The target was an HTH domain-containing protein from Paracoccus.

Target sequence: MPYEPNGPGWKRGATSADAAAKIAPRAETLRQMALDALRAAGEPMTADEIAARLRMDRLSIRPRISELKSAGRVVDSGQRGKTQAGKNAVRWRIAGAGGANHG

Starting minibinder sequence: SEEEYWEAEMVIPIPKGKTESDYVDKVIDIVKAVLAENGVEIVGKNIESYEDEDGNLYISVDFEFIRRSIIEAMLEALRKEFGDNVELEMRKFQ

The predicted pose of the binder on its target:
């Protein structure tokens, strides 16, 4: 069995748990900011469009959208928009919005 | 005092004639296996498919909070399964 480079048997300090504790409050704040951006825009957006609106990196926002989707807070709007790289991606909308009017 | 952490995107091209569903479960399984082997729980991740202007499909695996050594192990595992065309973009987390 090869040596585990970051096995859980190490004493306190530089572990995934320490890192998670620093990230969790940030993630909650960013999820709320993403929802606020969707509300303010009044239209569906890709994660990258949300990131651009917030002046933040796409890699900080994409996981927040994934978390919101998993929690049922955002859904696929049926619309498509662009990633930062110009690829077509899902535009997300806040769950429970009036979907019949969006086609 | 703090460990170095990174943001990373790995992009897996889907061959013509295949769909996202043909690949996504394997990608998820590989991601989970590499994280488990290294004893790491990732706070932020996203796995999503994209389409370019020519209709080519890609799966992006995004991480907000991952160590460099685990990125390297992940890329190696993904390339072993899907080929050398798996691309990596990364930057230091801050």
């Amino acid at each position: 069995m090869p040596y585990e480079p970051n096995g859980p048997g190490w004493k306190r300090g530089a572990t995934s748990a320490d890192a998670a504790a620093k990230i969790a409050p940030r993630a909650e704040t960013l999820r709320q900011m993403a929802l606020d951006a969707l509300r303010a825009a009044g239209e569906p957006m890709t994660a990258d469009e949300i990131a651009a609106r917030l002046r933040m990196d796409r890699l900080s926002i994409r996981p927040r959208i994934s978390e919101l989707k998993s929690a049922g807070r955002v859904v696929d709007s049926g619309q498509r928009g662009k990633t930062q790289a110009g690829k077509n991606a899902v535009r997300w909308r806040i769950a429970g919005a009036g979907g019949a009017n969006h086609g | 005092s703090e460990e170095e952490y990174w943001e990373a995107e790995m992009v897996i091209p889907i061959p013509k004639g295949k769909t996202e569903s043909d690949y996504v479960d394997k990608v998820i399984d590989i991601v989970k296996a590499v994280l488990a082997e290294n004893g790491v729980e990732i706070v932020g991740k996203n796995i999503e498919s994209y389409e370019d202007e020519d209709g080519n499909l890609y799966i992006s695996v995004d991480f907000e909070f991952i160590r460099r050594s685990i990125i390297e192990a992940m890329l190696e595992a993904l390339r072993k399964e899907f080929g050398d065309n798996v691309e990596l973009e990364m930057r230091k987390f801050q």

All structures and binding effects described here were computed, not measured.

## Step 1: Asn38 and Glu51

The starting binder, the first working design, received p.Asn38Gln + p.Glu51Lys. Asn38, in helix 1, had no lasting target contact; Glu51, in strand 2, hydrogen-bonded backbone to backbone with target Asn88. Owing to these mutations, the complex was predicted to weaken, and both were dropped. Lys51 kept the backbone bond and Gln38 found no partner, so the contacts did not explain the loss.

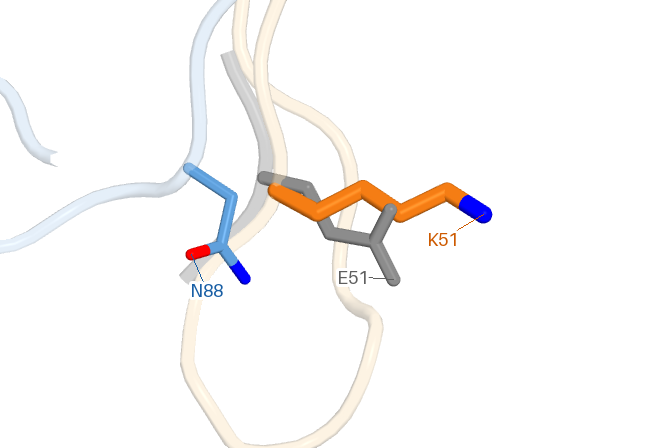
The p.Glu51Lys site beside target Asn88, with the old side chain gray, the new one orange and the target blue. In every panel, a dashed line is a polar contact in that particular model; the description keeps to bonds found in a majority of the models.

## Step 2: Phe93

The mutation p.Phe93Gln replaced a loop residue that lay against target Arg26. Following this change, the binder was predicted to bind far more weakly, so Phe93 stayed. Gln93 only grazed Arg26, and the binder shifted. The flat ring probably offered arginine a packing surface that glutamine could not.

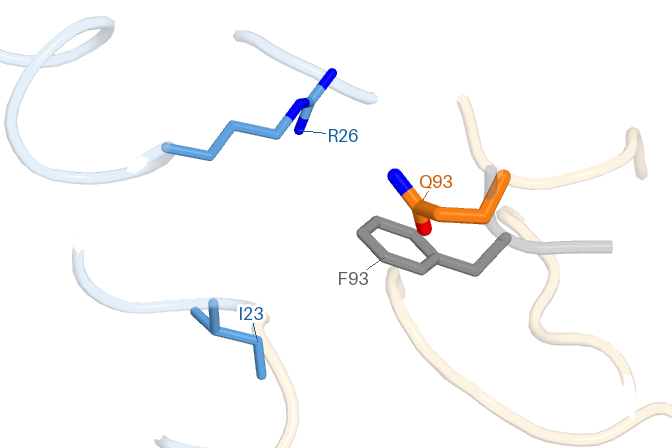
The p.Phe93Gln site with target Ile23 and Arg26.

## Step 3: Tyr5, Asp52 and Asp62

Next came p.Tyr5Asn + p.Asp52Trp + p.Asp62Gln. Tyr5, in strand 1, touched target Ala19 and hydrogen-bonded to the backbone of target Thr15. Asp52, in strand 2, brushed target Lys87 and Asn88. Asp62, in strand 3, met target Leu59 and formed a salt bridge with target Arg62. The predicted effect on binding was strongly detrimental, and the set was rejected. No reliable complex emerged, and no single mutation could be blamed.

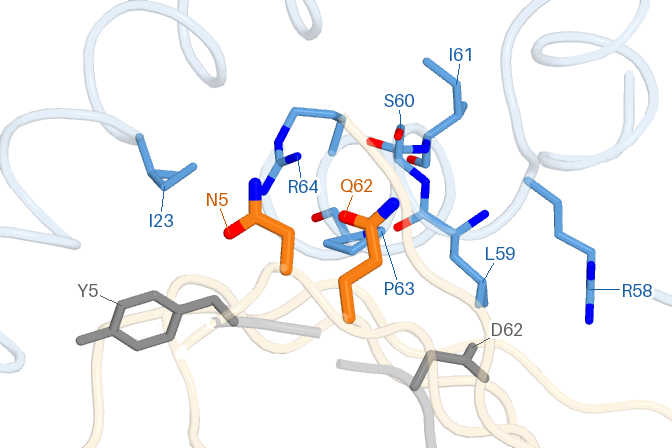
The p.Tyr5Asn + p.Asp62Gln sites, overlaid on the earlier pose, with target residues including Ile23, Leu59 and Pro63.

## Step 4: Glu9, Asn38 and Tyr50

This step combined p.Glu9Ala + p.Asn38Asp + p.Tyr50Ile. Glu9, in strand 1, formed salt bridges with target Arg58 and Arg62. Tyr50, in strand 2, rested on target Thr83, Lys87 and Ala89, while Asn38 had no stable partner. For binding, the combination was predicted to be highly detrimental, and it was discarded. The binder could not be placed with confidence, possibly because it had lost Glu9's charge.

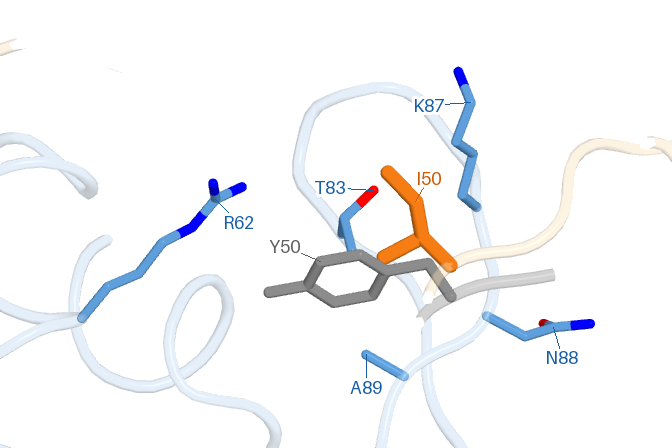
The p.Tyr50Ile site with target Arg62, Thr83, Lys87, Asn88 and Ala89.

## Step 5: Ala8

The mutation p.Ala8Lys enlarged a strand 1 residue that lightly touched target Leu59. Swapping in lysine was expected to leave a much weaker binder, so Ala8 remained. The binding mode became uncertain. A long, positive side chain may have been unwelcome near the target's Leu59 and neighboring arginines.

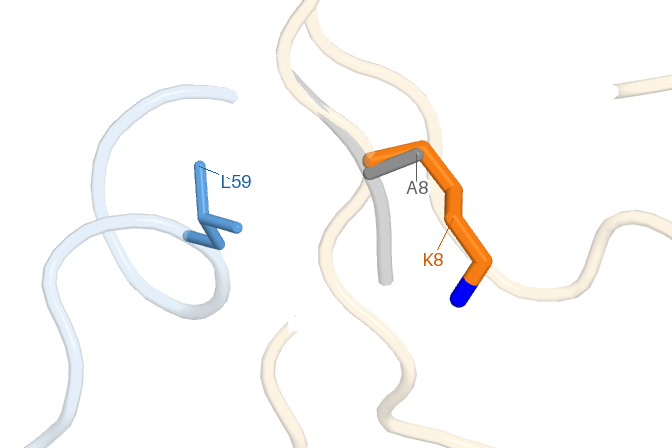
The p.Ala8Lys variant, overlaid on the earlier pose, beside target Leu59.

## Step 6: Glu48

In strand 2, p.Glu48Ser shortened a residue that skimmed target Val90 and Trp92. Owing to this mutation, the modelled complex weakened greatly, and Glu48 was retained. No dependable pose was found. Such faint contacts hardly explained the loss, although the negative charge may have mattered against this arginine-rich surface.

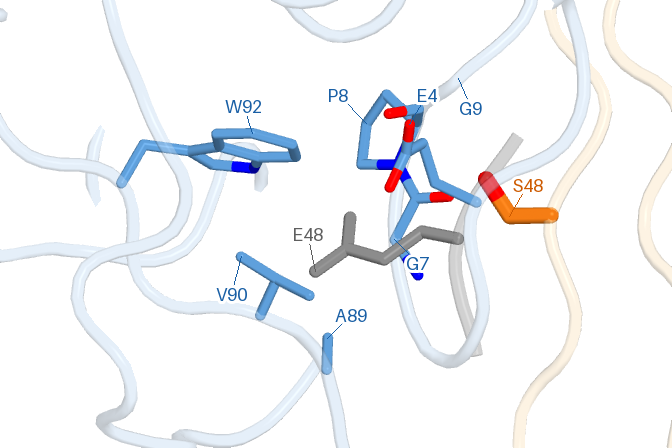
The p.Glu48Ser site with target residues including Ala89, Val90 and Trp92.

## Step 7: Glu37 and Val40

The pair p.Glu37His + p.Val40Ala altered a helix 1 residue and a loop residue, neither in steady contact with the target. Following these mutations, predicted binding was far weaker, and neither was kept. The new residues also lacked partners, but the binder moved: its Asn46 left target Arg62 and Ser66, while other residues reached target Tyr3 and Trp10. The contacts did not reveal why.

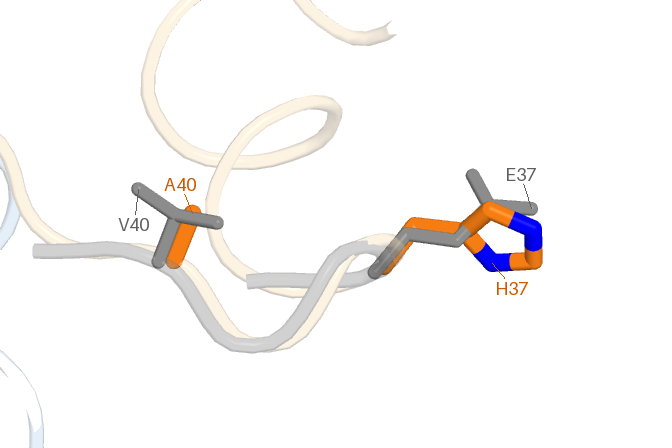
The p.Glu37His + p.Val40Ala sites, with the old binder overlaid on the new pose and no target residue near enough to draw.

## Step 8: Glu48, Asp62 and Arg91

The set p.Glu48Tyr + p.Asp62Tyr + p.Arg91Tyr exchanged charges for rings. Glu48 had bordered target Val90 and Trp92, Asp62 had paired with target Arg62, and Arg91, in strand 4, with target Asp57. The computed effect on binding was severely detrimental, and the working design stood. The variant had no trustworthy pose; lost salt bridges and added bulk were both plausible causes.

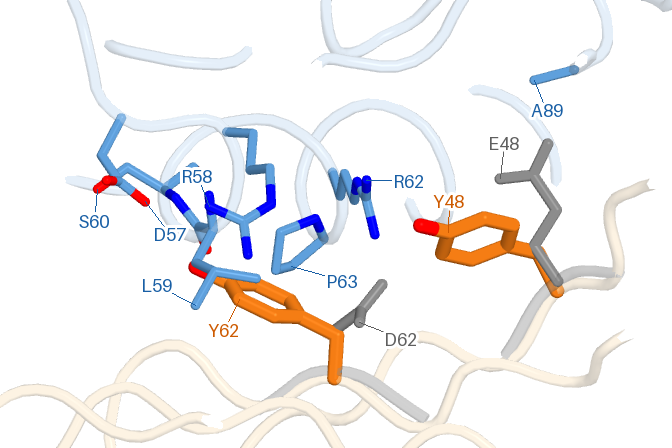
The p.Glu48Tyr + p.Asp62Tyr sites, overlaid on the earlier pose, with target residues including Leu59, Arg62 and Pro63.

## Step 9: Asp52 and Asp62

With p.Asp52Leu + p.Asp62Asn, the binder changed one aspartate near target Lys87 and Asn88 and another contacting target Leu59 and Arg62. For predicted binding, the pair was very detrimental, and it was set aside. No convincing arrangement emerged. Removing two negative charges may have reduced attraction to the target, but their effects were not separated.

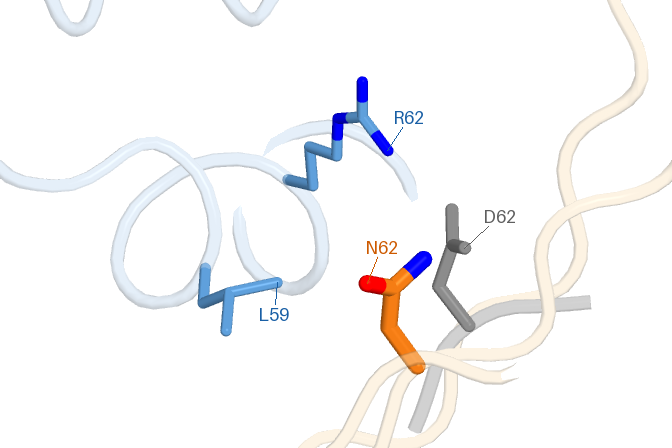
The p.Asp62Asn site with target Leu59 and Arg62.

## Step 10: Phe65

In strand 3, p.Phe65Leu replaced a ring nestled against Ala19 and Ile23 on the target's helical surface. Swapping in leucine was predicted to give a stronger binder, which became the working design. The pose shifted, and Leu65 retained only the contact with Ile23. A smaller hydrophobic side chain may have let the rest of the interface settle better.

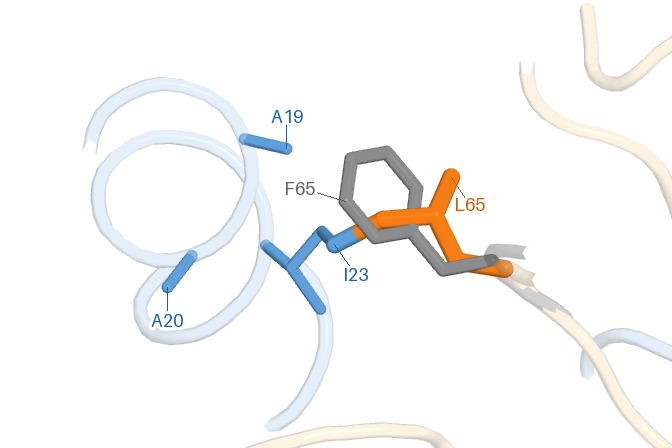
The p.Phe65Leu site with target Ala19, Ala20 and Ile23.

## Step 11: Lys45 and Tyr50

Strand 2 then received p.Lys45Ile + p.Tyr50Arg. Lys45 had grazed target Pro63 and Ser66, and Tyr50 had covered target Thr83, Lys87 and Ala89. Owing to these mutations, the complex was predicted to weaken sharply, and both were abandoned. Those contacts persisted in a shifted pose, but Arg50 also pressed against target Arg62. Repulsion between the positive charges was a likely contributor, though Ile45 could not be excluded.

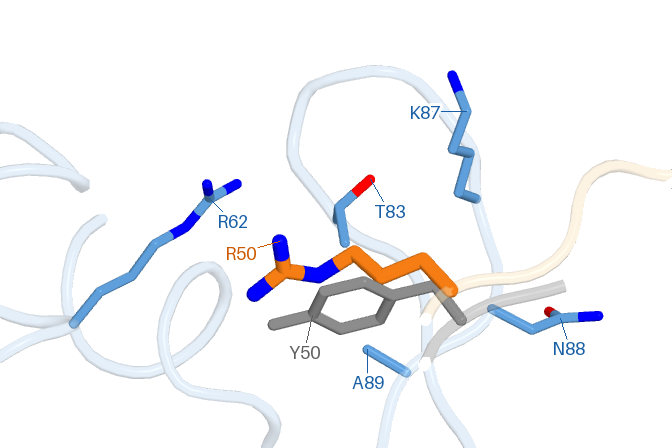
The p.Tyr50Arg site with target Arg62, Thr83, Lys87, Asn88 and Ala89.

## Step 12: Glu89 to histidine

The mutation p.Glu89His replaced the strand 4 salt-bridge partner of target Arg58. Following this change, the binder was expected to bind much more weakly, so Glu89 stayed. His89 scarcely reached target Arg58 and Leu59, and the binder moved, losing packing elsewhere. The salt bridge had probably helped hold it in position.

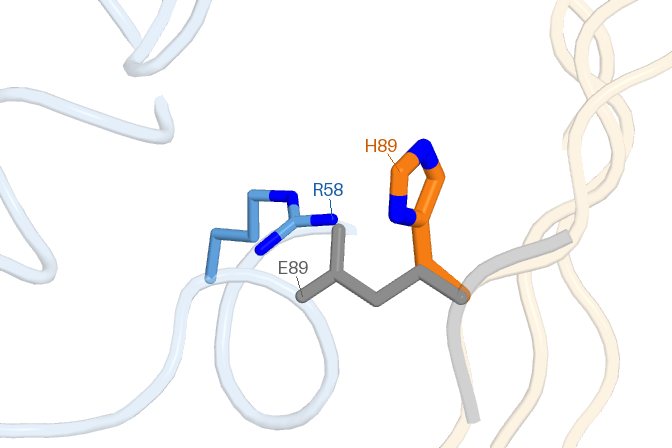
The p.Glu89His site beside target Arg58, with the old binder overlaid on the new pose.

## Step 13: Glu9

Here p.Glu9Ala was made alone. Glu9 bridged target Arg58 and Arg62 and by now also leaned on target Leu59. The modelled effect on binding was strongly detrimental, and Glu9 was preserved. The variant lacked a reliable pose, presumably because alanine could pair with neither arginine. This mutation could therefore have sufficed for the loss in step 4.

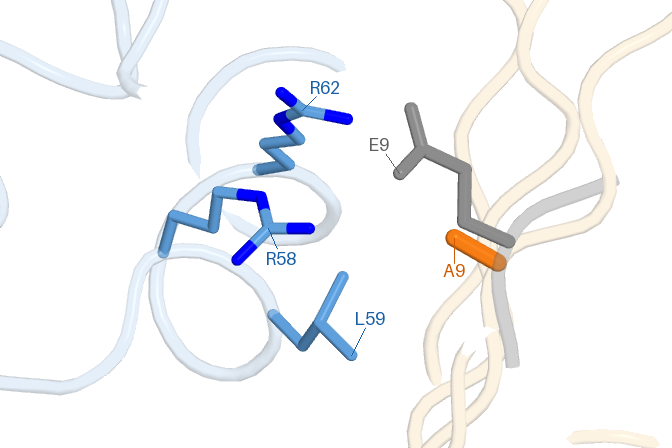
The p.Glu9Ala site with target Arg58, Leu59 and Arg62.

## Step 14: Glu89 to arginine

The mutation p.Glu89Arg reversed the charge paired with target Arg58. For binding, the reversal was predicted to be highly detrimental, and it was rejected. Arg89 put a positive charge beside target Arg58, and the pose changed. Together with step 12, this suggested that the position needed an acidic side chain.

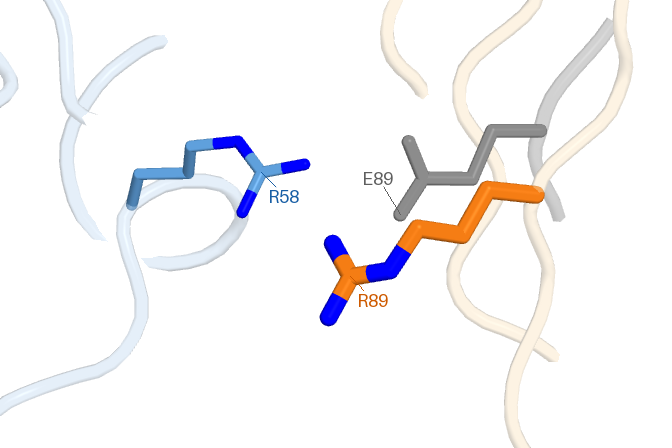
The p.Glu89Arg site beside target Arg58.

## Step 15: Glu7 and Tyr50

The next pair was p.Glu7Leu + p.Tyr50Glu. Glu7, in strand 1, touched target Leu59 and hydrogen-bonded to target Ser60, with target Asp57 nearby; Tyr50 lay on target Thr83, Lys87 and Ala89. Swapping in both gave a stronger predicted binder, and they joined Leu65 in the working design.

Leu7 packed against target Asp57 and Leu59, probably relieving repulsion between acids, while binder Glu64 gained a hydrogen bond to target Ser60. Glu50 still touched Thr83 and Lys87 and formed a salt bridge with target Arg62, where Arg50 had met a like charge. Either mutation, or both, could have supplied the gain.

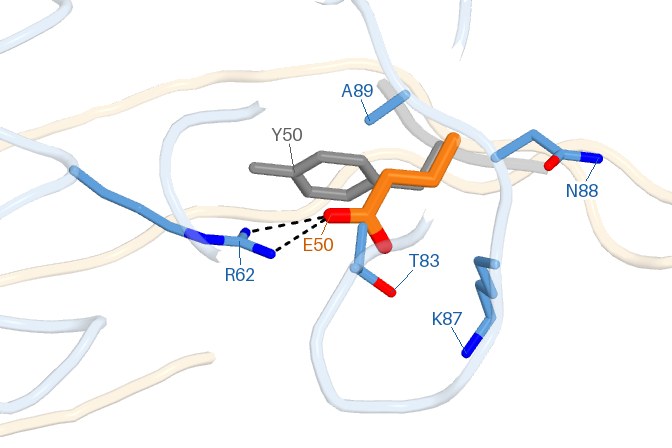
The p.Tyr50Glu site with target Arg62, Thr83, Lys87, Asn88 and Ala89.

## Step 16: Lys45, Leu57 and Asp62

This step introduced p.Lys45Met + p.Leu57Ile + p.Asp62Ser. Lys45 brushed target Pro63 and Ser66; Leu57, in strand 3, had no lasting target contact; Asp62 touched target Leu59 and paired with target Arg62. Owing to these mutations, the complex was predicted to strengthen, and all three were kept.

The Met45 backbone hydrogen-bonded to target Ser66, Ile57 found no partner, and Ser62 barely reached the target. New hydrogen bonds linked binder Asn46 to the target's Arg62 backbone, and binder Glu48 to target Trp92. With Glu50 now engaging Arg62, the Asp62 salt bridge may have become dispensable, though no mutation could be credited individually.

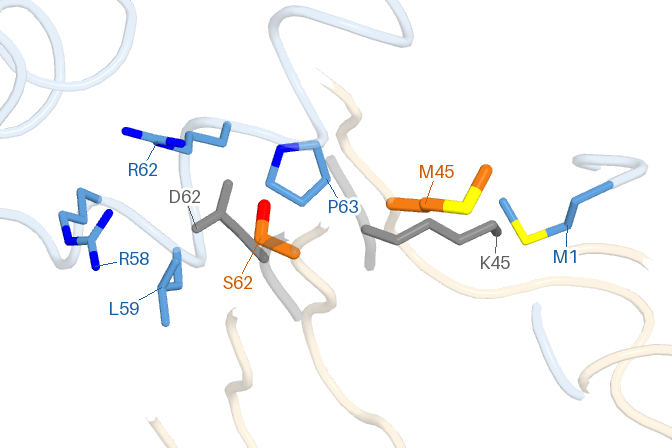
The p.Lys45Met + p.Asp62Ser sites with target residues including Leu59, Arg62 and Pro63.

## The resulting design

The best design carried p.Glu7Leu + p.Lys45Met + p.Tyr50Glu + p.Leu57Ile + p.Asp62Ser + p.Phe65Leu. It was predicted to bind far better than the starting binder, through a confidently modelled interface.

Final sequence: SEEEYWLAEMVIPIPKGKTESDYVDKVIDIVKAVLAENGVEIVGMNIESEEDEDGNIYISVSFELIRRSIIEAMLEALRKEFGDNVELEMRKFQ

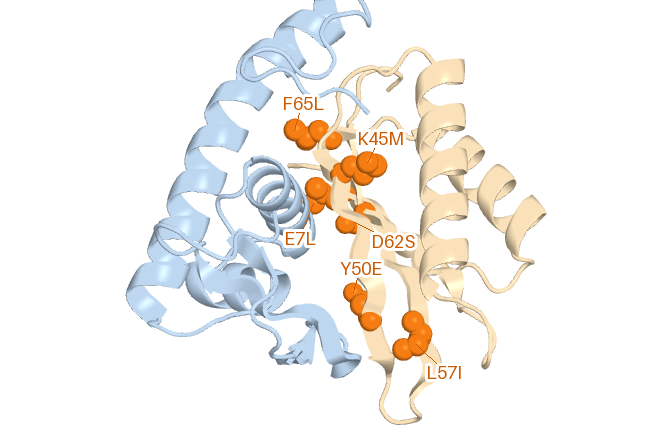
The final complex, with the target pale blue, the binder pale orange and the mutated side chains as orange spheres.

## What the predictions favored

The predictions favored acidic side chains facing the target's arginines. Binder Glu9 paired with Arg58 and Arg62, Glu89 with Arg58, Glu48 and Glu50 with Arg62, and Glu64 with Arg26 and Arg64. Single mutations supported glutamate at positions 9, 48 and 89; Glu50 arrived in a pair, and Glu64 was never varied.

Around these charges, the favored binder had an aromatic ring at 93 against target Arg26, leucine at 65 against target Ile23, a small residue at 8 and, less certainly, leucine at 7 beside target Asp57 and Leu59. Its Arg91 paired with target Asp57, and its positions 45, 46 and 51 supplied hydrogen bonds.

The changes to avoid were removing the acids at binder positions 9, 48 or 89, replacing the ring at 93 with glutamine, and adding positive charge near target Arg58 or Arg62.